Mutating a minibinder against a carrier domain-containing protein

The binder covers a mostly helical surface of its target, a carrier domain-containing protein. One target helix presents valines and glycines bordered by glutamates, while a neighbouring helix and the connecting loop add hydrophobic side chains and exposed backbone.

Target sequence: MEQREVVKRVIGILTEAGEMQRLLEADVDRDDLDSGAGAVTALLNETMPHIAIPEDFSVEEVVSVVGREVGGAVEQLVGAFTLAFTMLAQVHDSGQTDVTSTDVLRDLALRVEAGGPDDDPGSVL

The starting binder, with 67 residues in three helices: SSDEEDEELAKELIKILEEIVKESPKYDPEEKQRLIRYLGIIKFLAQNPFLRKKFMKYFKAIIKKLQ

A model of the two together, with the target as the first chain:
């Protein structure tokens, strides 16, 4: 999948996540915040091509091909989300705010520590 | 359930593949580091049952080659 299309899909995911957050703050706690994670999973699945592996490949050759294709797909997604974050962070930090984007990330890190590493595995950068 | 068996199989296979890559004379240190990073990503993604299904074909093919 081309990076341009991955970025468009990430924008859609982030827009929907923002809408879900507003609905939750206005009304009812929901356990379905993972619906954004489901959309990321679907996008990752669509980004990874079908990998044809010849029967004569060694174990090492299979690892190399599958690993490169999966790694490439993940790097595309991480790159798209990082781009979106960076743009939003710059706009936010250039405004009148007492809480910077870095402060927000620090708060997220504290929440992750409180939840424990086994319950909430960190994201891949 | 078969999902729990598949999850455990994926974890054990990734451990074996990491050792094969680390001990291989075929890769230089930078290539080894890159492949280990990719295996770590696959290990993390295989915790999700939907993504794990996509990898099971490859895991089964690799197991067949190890036998």
């Amino acid at each position: 999948m081309e990076q341009r299309e991955v970025v468009k899909r990430v924008i859609g995911i982030l827009t929907e996540a923002g809408e879900m957050q507003r609905l939750l703050e206005a009304d009812v706690d929901r356990d379905d915040l993972d619906s954004g994670a489901g959309a990321v999973t679907a996008l990752l699945n669509e980004t990874m091509p079908h990998i044809a592996i010849p029967e004569d490949f060694s174990v090492e050759e299979v690892v190399s091909v599958v690993g490169r294709e999966v790694g490439g797909a993940v790097e595309q997604l991480v790159g798209a989300f990082t781009l979106a974050f960076t743009m939003l962070a710059q706009v936010h930090d250039s405004g009148q705010t007492d809480v910077t984007s870095t402060d927000v990330l620090r708060d997220l890190a504290l929440r992750v520590e409180a939840g424990g590493p086994d319950d909430d595995p960190g994201s891949v950068l | 359930s078969s999902d729990e068996e598949d999850e455990e199989l994926a974890k054990e296979l990734i451990k074996i593949l990491e050792e094969i890559v680390k001990e291989s004379p075929k890769y230089d240190p930078e290539e080894k580091q890159r492949l280990i990073r990719y295996l770590g990503i696959i290990k993390f993604l295989a915790q999700n049952p939907f993504l794990r299904k996509k990898f099971m074909k490859y895991f089964k093919a690799i197991i067949k080659k190890l036998q």

All structures here, and all gains, losses and neutral effects, are computational estimates rather than measurements. Each round mutates the template, meaning the best binder so far, and is judged against it.

Round 1 makes K26L in a binder loop, where the lysine only grazes target S58 and E61. Were the binder to take on K26L, the predicted result would be improved binding. The leucine rests against target E60, probably covering the nonpolar stem of that side chain, and binder K57 gains a hydrogen bond to target H50. K26L enters the template.

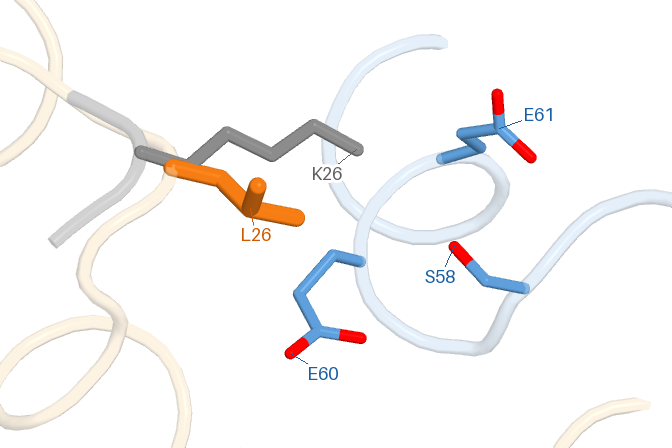
K26L, with the old side chain gray, the new one orange, and target S58, E60 and E61 blue. Only one of the repeated predictions is pictured each time, with dashes for its possible hydrogen bonds; some don't hold up in repeat predictions, and the text doesn't count them.

Round 2 combines Y38K, K43R and L45F in helix 2. Y38 lies across target G67, R68 and G71, K43 has no lasting partner, and L45 touches target L44. The combined change badly hurts predicted binding. The variant cannot be placed reliably on the target, so no single mutation can be blamed, and the template stands.

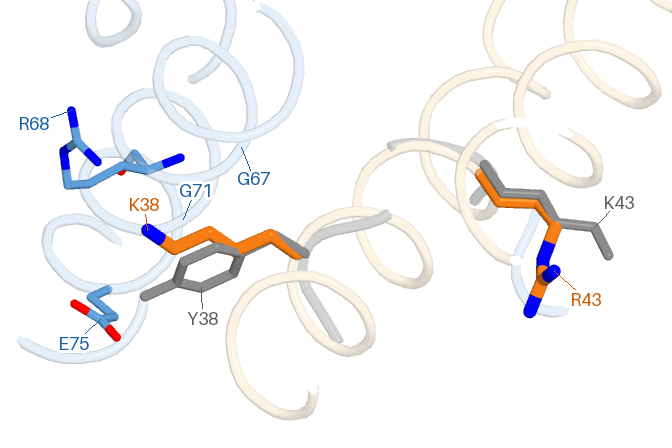
Y38K and K43R, overlaid on the template's pose, with target G67, R68, G71 and E75.

Round 3 tries L17I in helix 1, where the leucine contacts target V63. Under L17I, computed affinity goes down sharply, and the mutation is dropped. No dependable bound arrangement emerges, leaving no contacts to explain why so small a change costs so much.

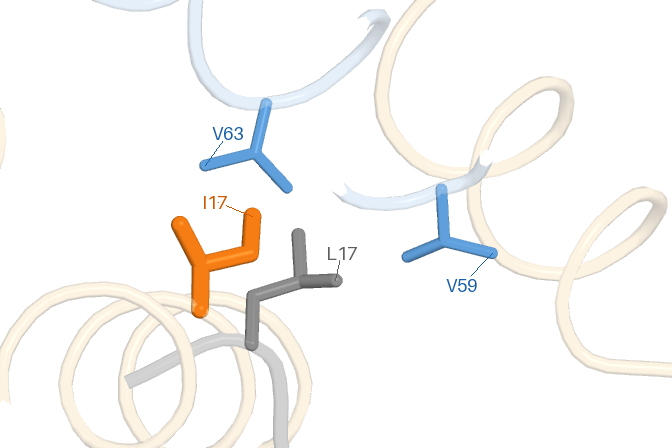
L17I beside target V59 and V63.

Round 4 makes F44H in helix 2, replacing a ring that leans on target P121. The change seems to help in the predictions and is kept. The histidine makes no persistent target contact, but binder F50 now touches target N45 and binder K54 gains a hydrogen bond to it. The benefit may therefore be indirect.

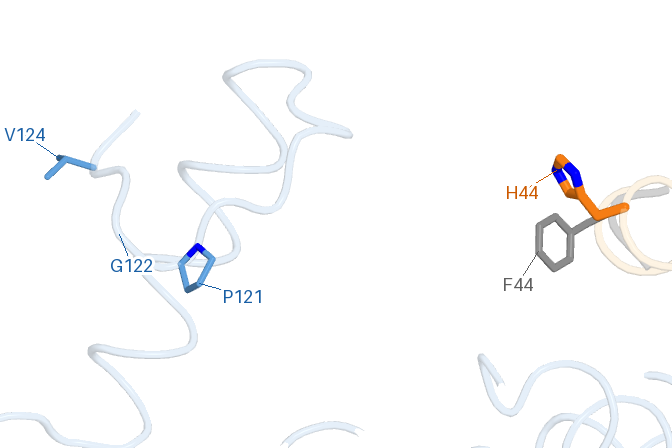
F44H with target P121, G122 and V124.

Round 5 brings Y27F in the loop, L39W in helix 2 and K54H in helix 3. Y27 hydrogen-bonds to the backbone of target E60, L39 touches target V63, and K54 hydrogen-bonds to target N45 and M48. Were the binder to adopt all three, the expected result would be better binding, so they carry forward. W39 spans target V63, V66 and G67 and hydrogen-bonds to the V63 backbone. F27 trades its hydrogen bond for contact with target S64, H54 keeps a bond to target N45, and binder R37 gains a salt bridge to target E75. Glycine plausibly leaves room for the broad indole, though the credit belongs to the set.

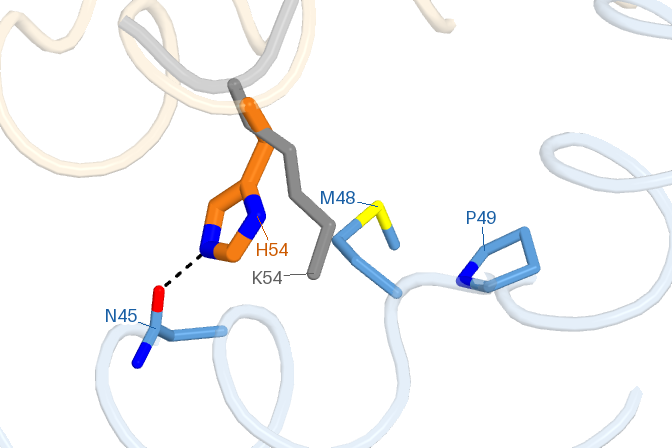
K54H with target N45, M48 and P49.

Round 6 tests Y38K alone, with the tyrosine now covering target G67, R68, G71 and E75. The change hurts modelled binding and is set aside. Lysine forms a salt bridge with target E75 but gives up R68, and binder F27 leaves target S64. In this setting, the charge pair apparently cannot repay the lost packing.

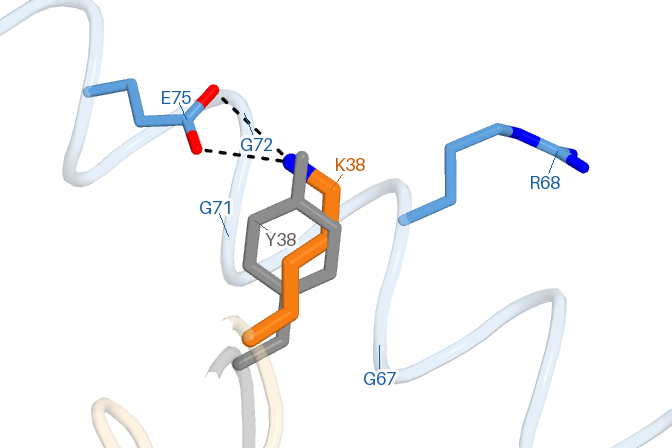
Y38K with target G67, R68, G71, G72 and E75.

Round 7 joins Y38K to I41L in helix 2 and A61I in helix 3. Y38 covers the same patch, I41 touches target V74, and A61 scarcely reaches target I53. Under these mutations, predicted affinity goes up, and all three join the template. K38 now makes its salt bridge while retaining target R68, L41 lies against target E75, and the larger I61 meets target I53. Binder L35, I42 and L45 also gain contacts along the target's glycine-bearing helix. Since Y38K alone was unfavorable, one or both companions probably reseat the binder in a way that accommodates it.

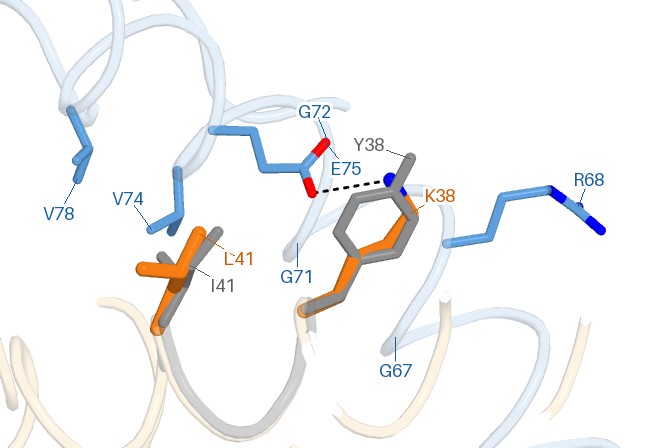
Y38K and I41L, the old binder overlaid on the new pose, with target G67, R68, G71, V74 and E75.

Round 8 returns to L17I, with the leucine still against target V63. The change seems to do essentially nothing to predicted binding, and L17 stays. Isoleucine reaches the same valine. Perhaps the interface built since round 3 can absorb a change of shape that the earlier one could not.

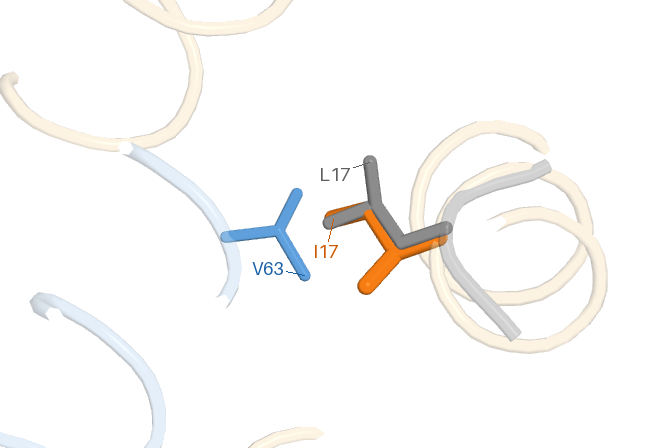
L17I with target V63.

Round 9 combines W39F with F50I and L51I in helix 3. W39 holds target V63, V66 and G67, while F50 skims target T41 and L51 skims target V40, T41 and L44. Were the binder to take these on, the computed result would be a loss of binding, so the template is unchanged. Both isoleucines reach target L44, but F39 loses target V66 and the backbone hydrogen bond. Those losses may outweigh the gains, although this round cannot separate them.

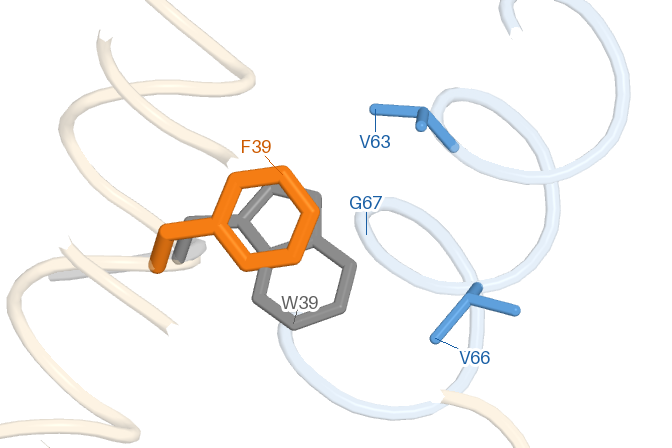
W39F with target V63, V66 and G67.

Round 10 makes I20K in helix 1, where the isoleucine sits against target V59. The change hurts predicted binding and is discarded. Lysine hardly reaches the valine, suggesting that a flexible, charged side chain is a poor partner for this nonpolar spot.

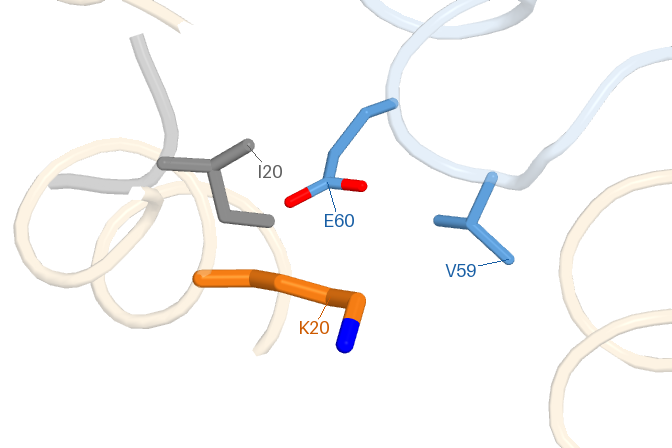
I20K with target V59 and E60.

Round 11 isolates F50I, at a position that just brushes target T41. Under F50I, modelled affinity holds about steady, and the template keeps F50. Isoleucine settles against that threonine while binder K65 loses touch with target V62, apparently an even trade.

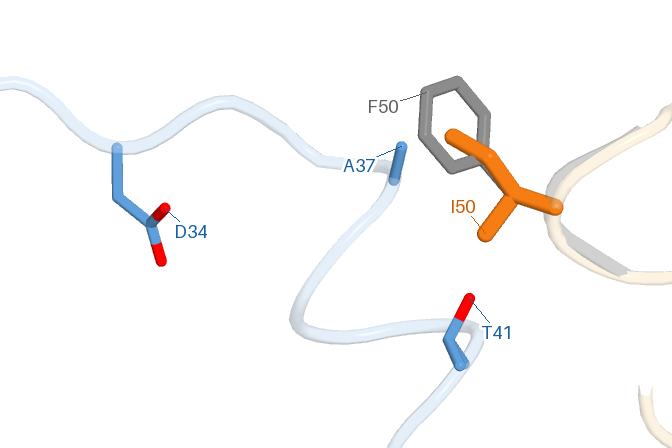
F50I with target D34, A37 and T41.

Round 12 tries K65V in helix 3. The lysine lies along target V59 and V62 and hydrogen-bonds to the backbone of target E55 and F57. The change seems to hurt in the predictions and is not retained. Valine keeps the nonpolar contacts but has no amino group to offer the loop's carbonyls, which likely explains much of the loss.

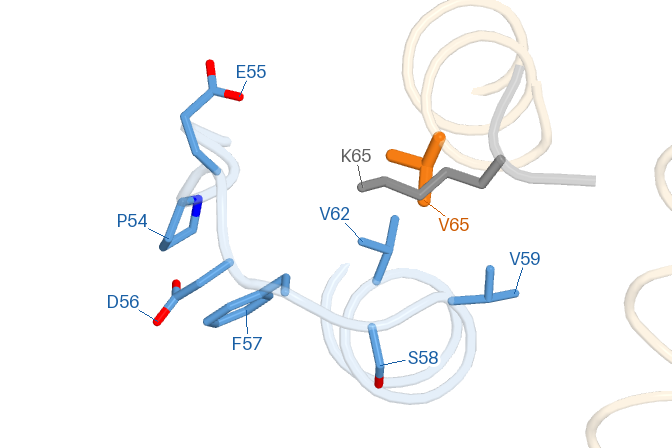
K65V with target E55, F57, V59, V62 and neighbouring residues.

Round 13 takes W39F alone, removing the indole from target V63, V66 and G67. Were the binder to accept it, the predicted result would be a large loss of binding, so W39 remains. Phenylalanine again misses target V66 and cannot donate the hydrogen bond, and binder L17 slips off target V63. Both the size and the NH of tryptophan probably matter, and the accompanying mutations in round 9 may have cushioned their loss.

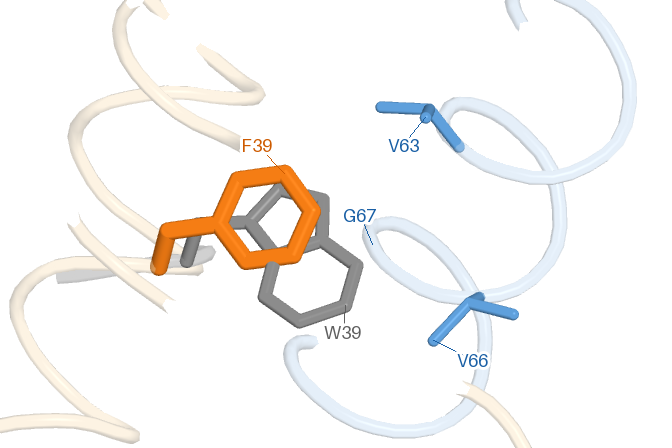
W39F beside target V63, V66 and G67.

Round 14 combines I20E, S24D and L41G. I20 touches target V59, S24 in the binder loop hydrogen-bonds to target E60, and L41 contacts target E75. The change severely hurts computed binding and is rejected. No trustworthy complex is obtained. New acids near target E60 could be repelled, and glycine could weaken helix 2, but neither effect is isolated.

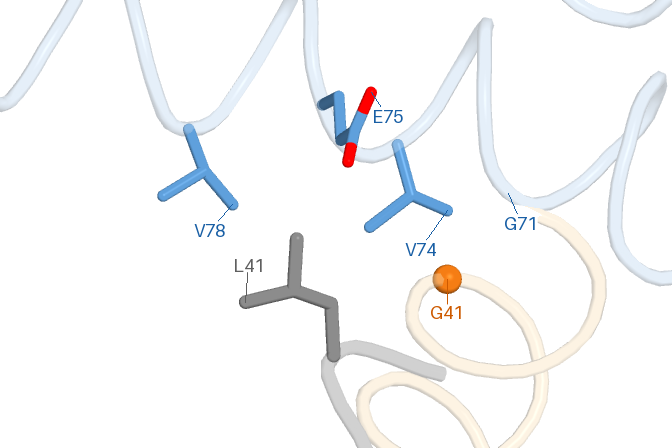
L41G, overlaid on the template's pose, with target G71, V74, E75 and V78.

Round 15 makes L35D and L45N in helix 2, along with L51F. L35 covers target S64 and G67, L45 meets target V74, and L51 sits loosely by target V40, T41 and L44. Under this set, expected affinity goes down steeply, and the leucines stay. D35 hydrogen-bonds to target S64 but loses G67, binder N45 still touches target V74, and F51 reaches target L44, V74 and L77. These contacts hardly explain so large a drop. Burying polar groups may be costly, and binder Y58 and I62 also lose target I53 and V62, respectively.

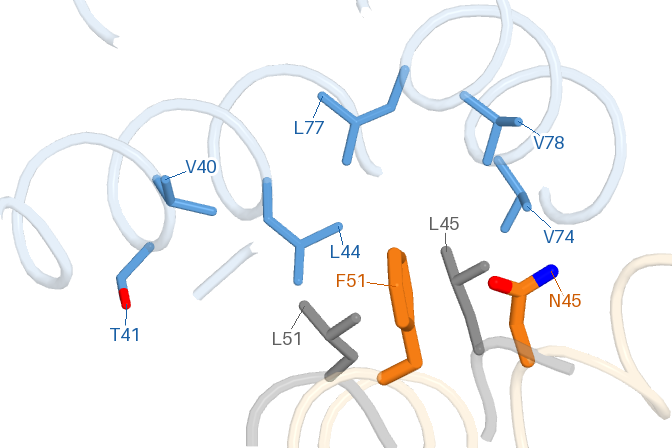
L51F and L45N with target V40, T41, L44, V74, L77 and V78.

Round 16 tries Y58R in helix 3, whose ring nestles among target I51, I53, V66 and V70. The change seems to hurt predicted binding greatly, and Y58 is retained. The variant finds no well-defined position on the target, plausibly because arginine would bring an unpaired charge into a hydrophobic cluster.

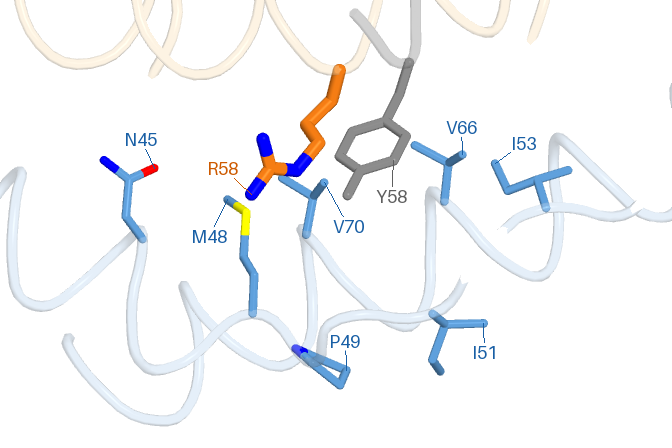
Y58R with target M48, I51, I53, V66, V70 and nearby residues.

Round 17 combines F55T, Y58F and I61M in helix 3. F55 contacts target V70 and V74, Y58 fills the cluster just described, and I61 touches target I53. Were the binder to take on all three, the modelled result would be much weaker binding, so none is kept. T55 falls out of contact, F58 exchanges target I53 for M48, and M61 still reaches target I53. Losing the F55 ring is a plausible cause, though it is not tested alone.

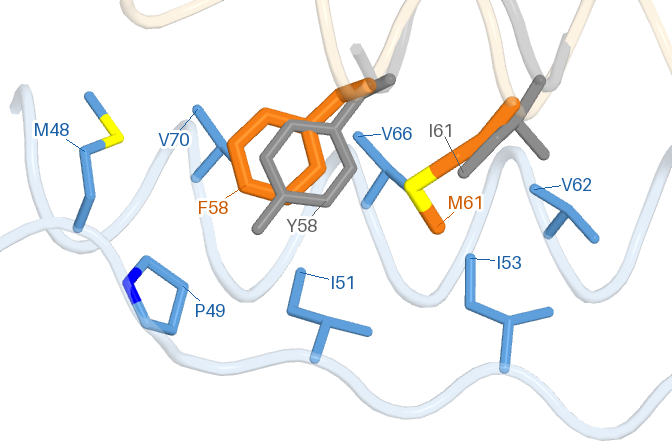
Y58F and I61M with target M48, I51, I53, V66, V70 and nearby residues.

The best design is the template from round 7, carrying K26L, Y27F, Y38K, L39W, I41L, F44H, K54H and A61I. It is predicted to bind far better than the starting binder.

Its sequence: SSDEEDEELAKELIKILEEIVKESPLFDPEEKQRLIRKWGLIKHLAQNPFLRKHFMKYFKIIIKKLQ

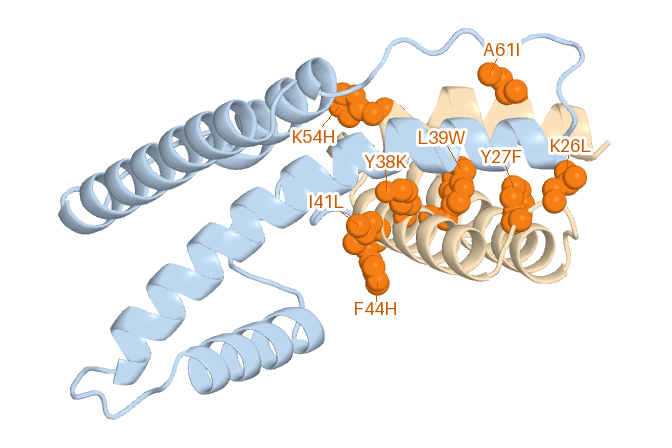
The final complex, target pale blue and binder pale orange, with side chains that differ from the start as orange spheres.

Against this target, the predictions favor a hydrophobic, partly aromatic face secured by hydrogen bonds to exposed backbone. Single mutations make the clearest case for binder W39 over target V63, V66 and G67, binder Y58 among the target's isoleucines and valines, binder I20 against target V59, and binder K65 reaching the backbone of target E55 and F57. At the margins, they favor leucine at binder position 26 and histidine over phenylalanine at 44. Combined mutations suggest, less firmly, keeping binder L35, L41, L45, F55 and I61 nonpolar. Binder R37 and K38 pair with target E75, but the lysine is favored only alongside L41 and I61.

The predictions argue against shrinking W39, shortening K65 or putting charge into the nonpolar contacts at binder positions 20 and 58, and more tentatively against acids near target E60. Even a conservative mutation such as L17I needs judging afresh on each template.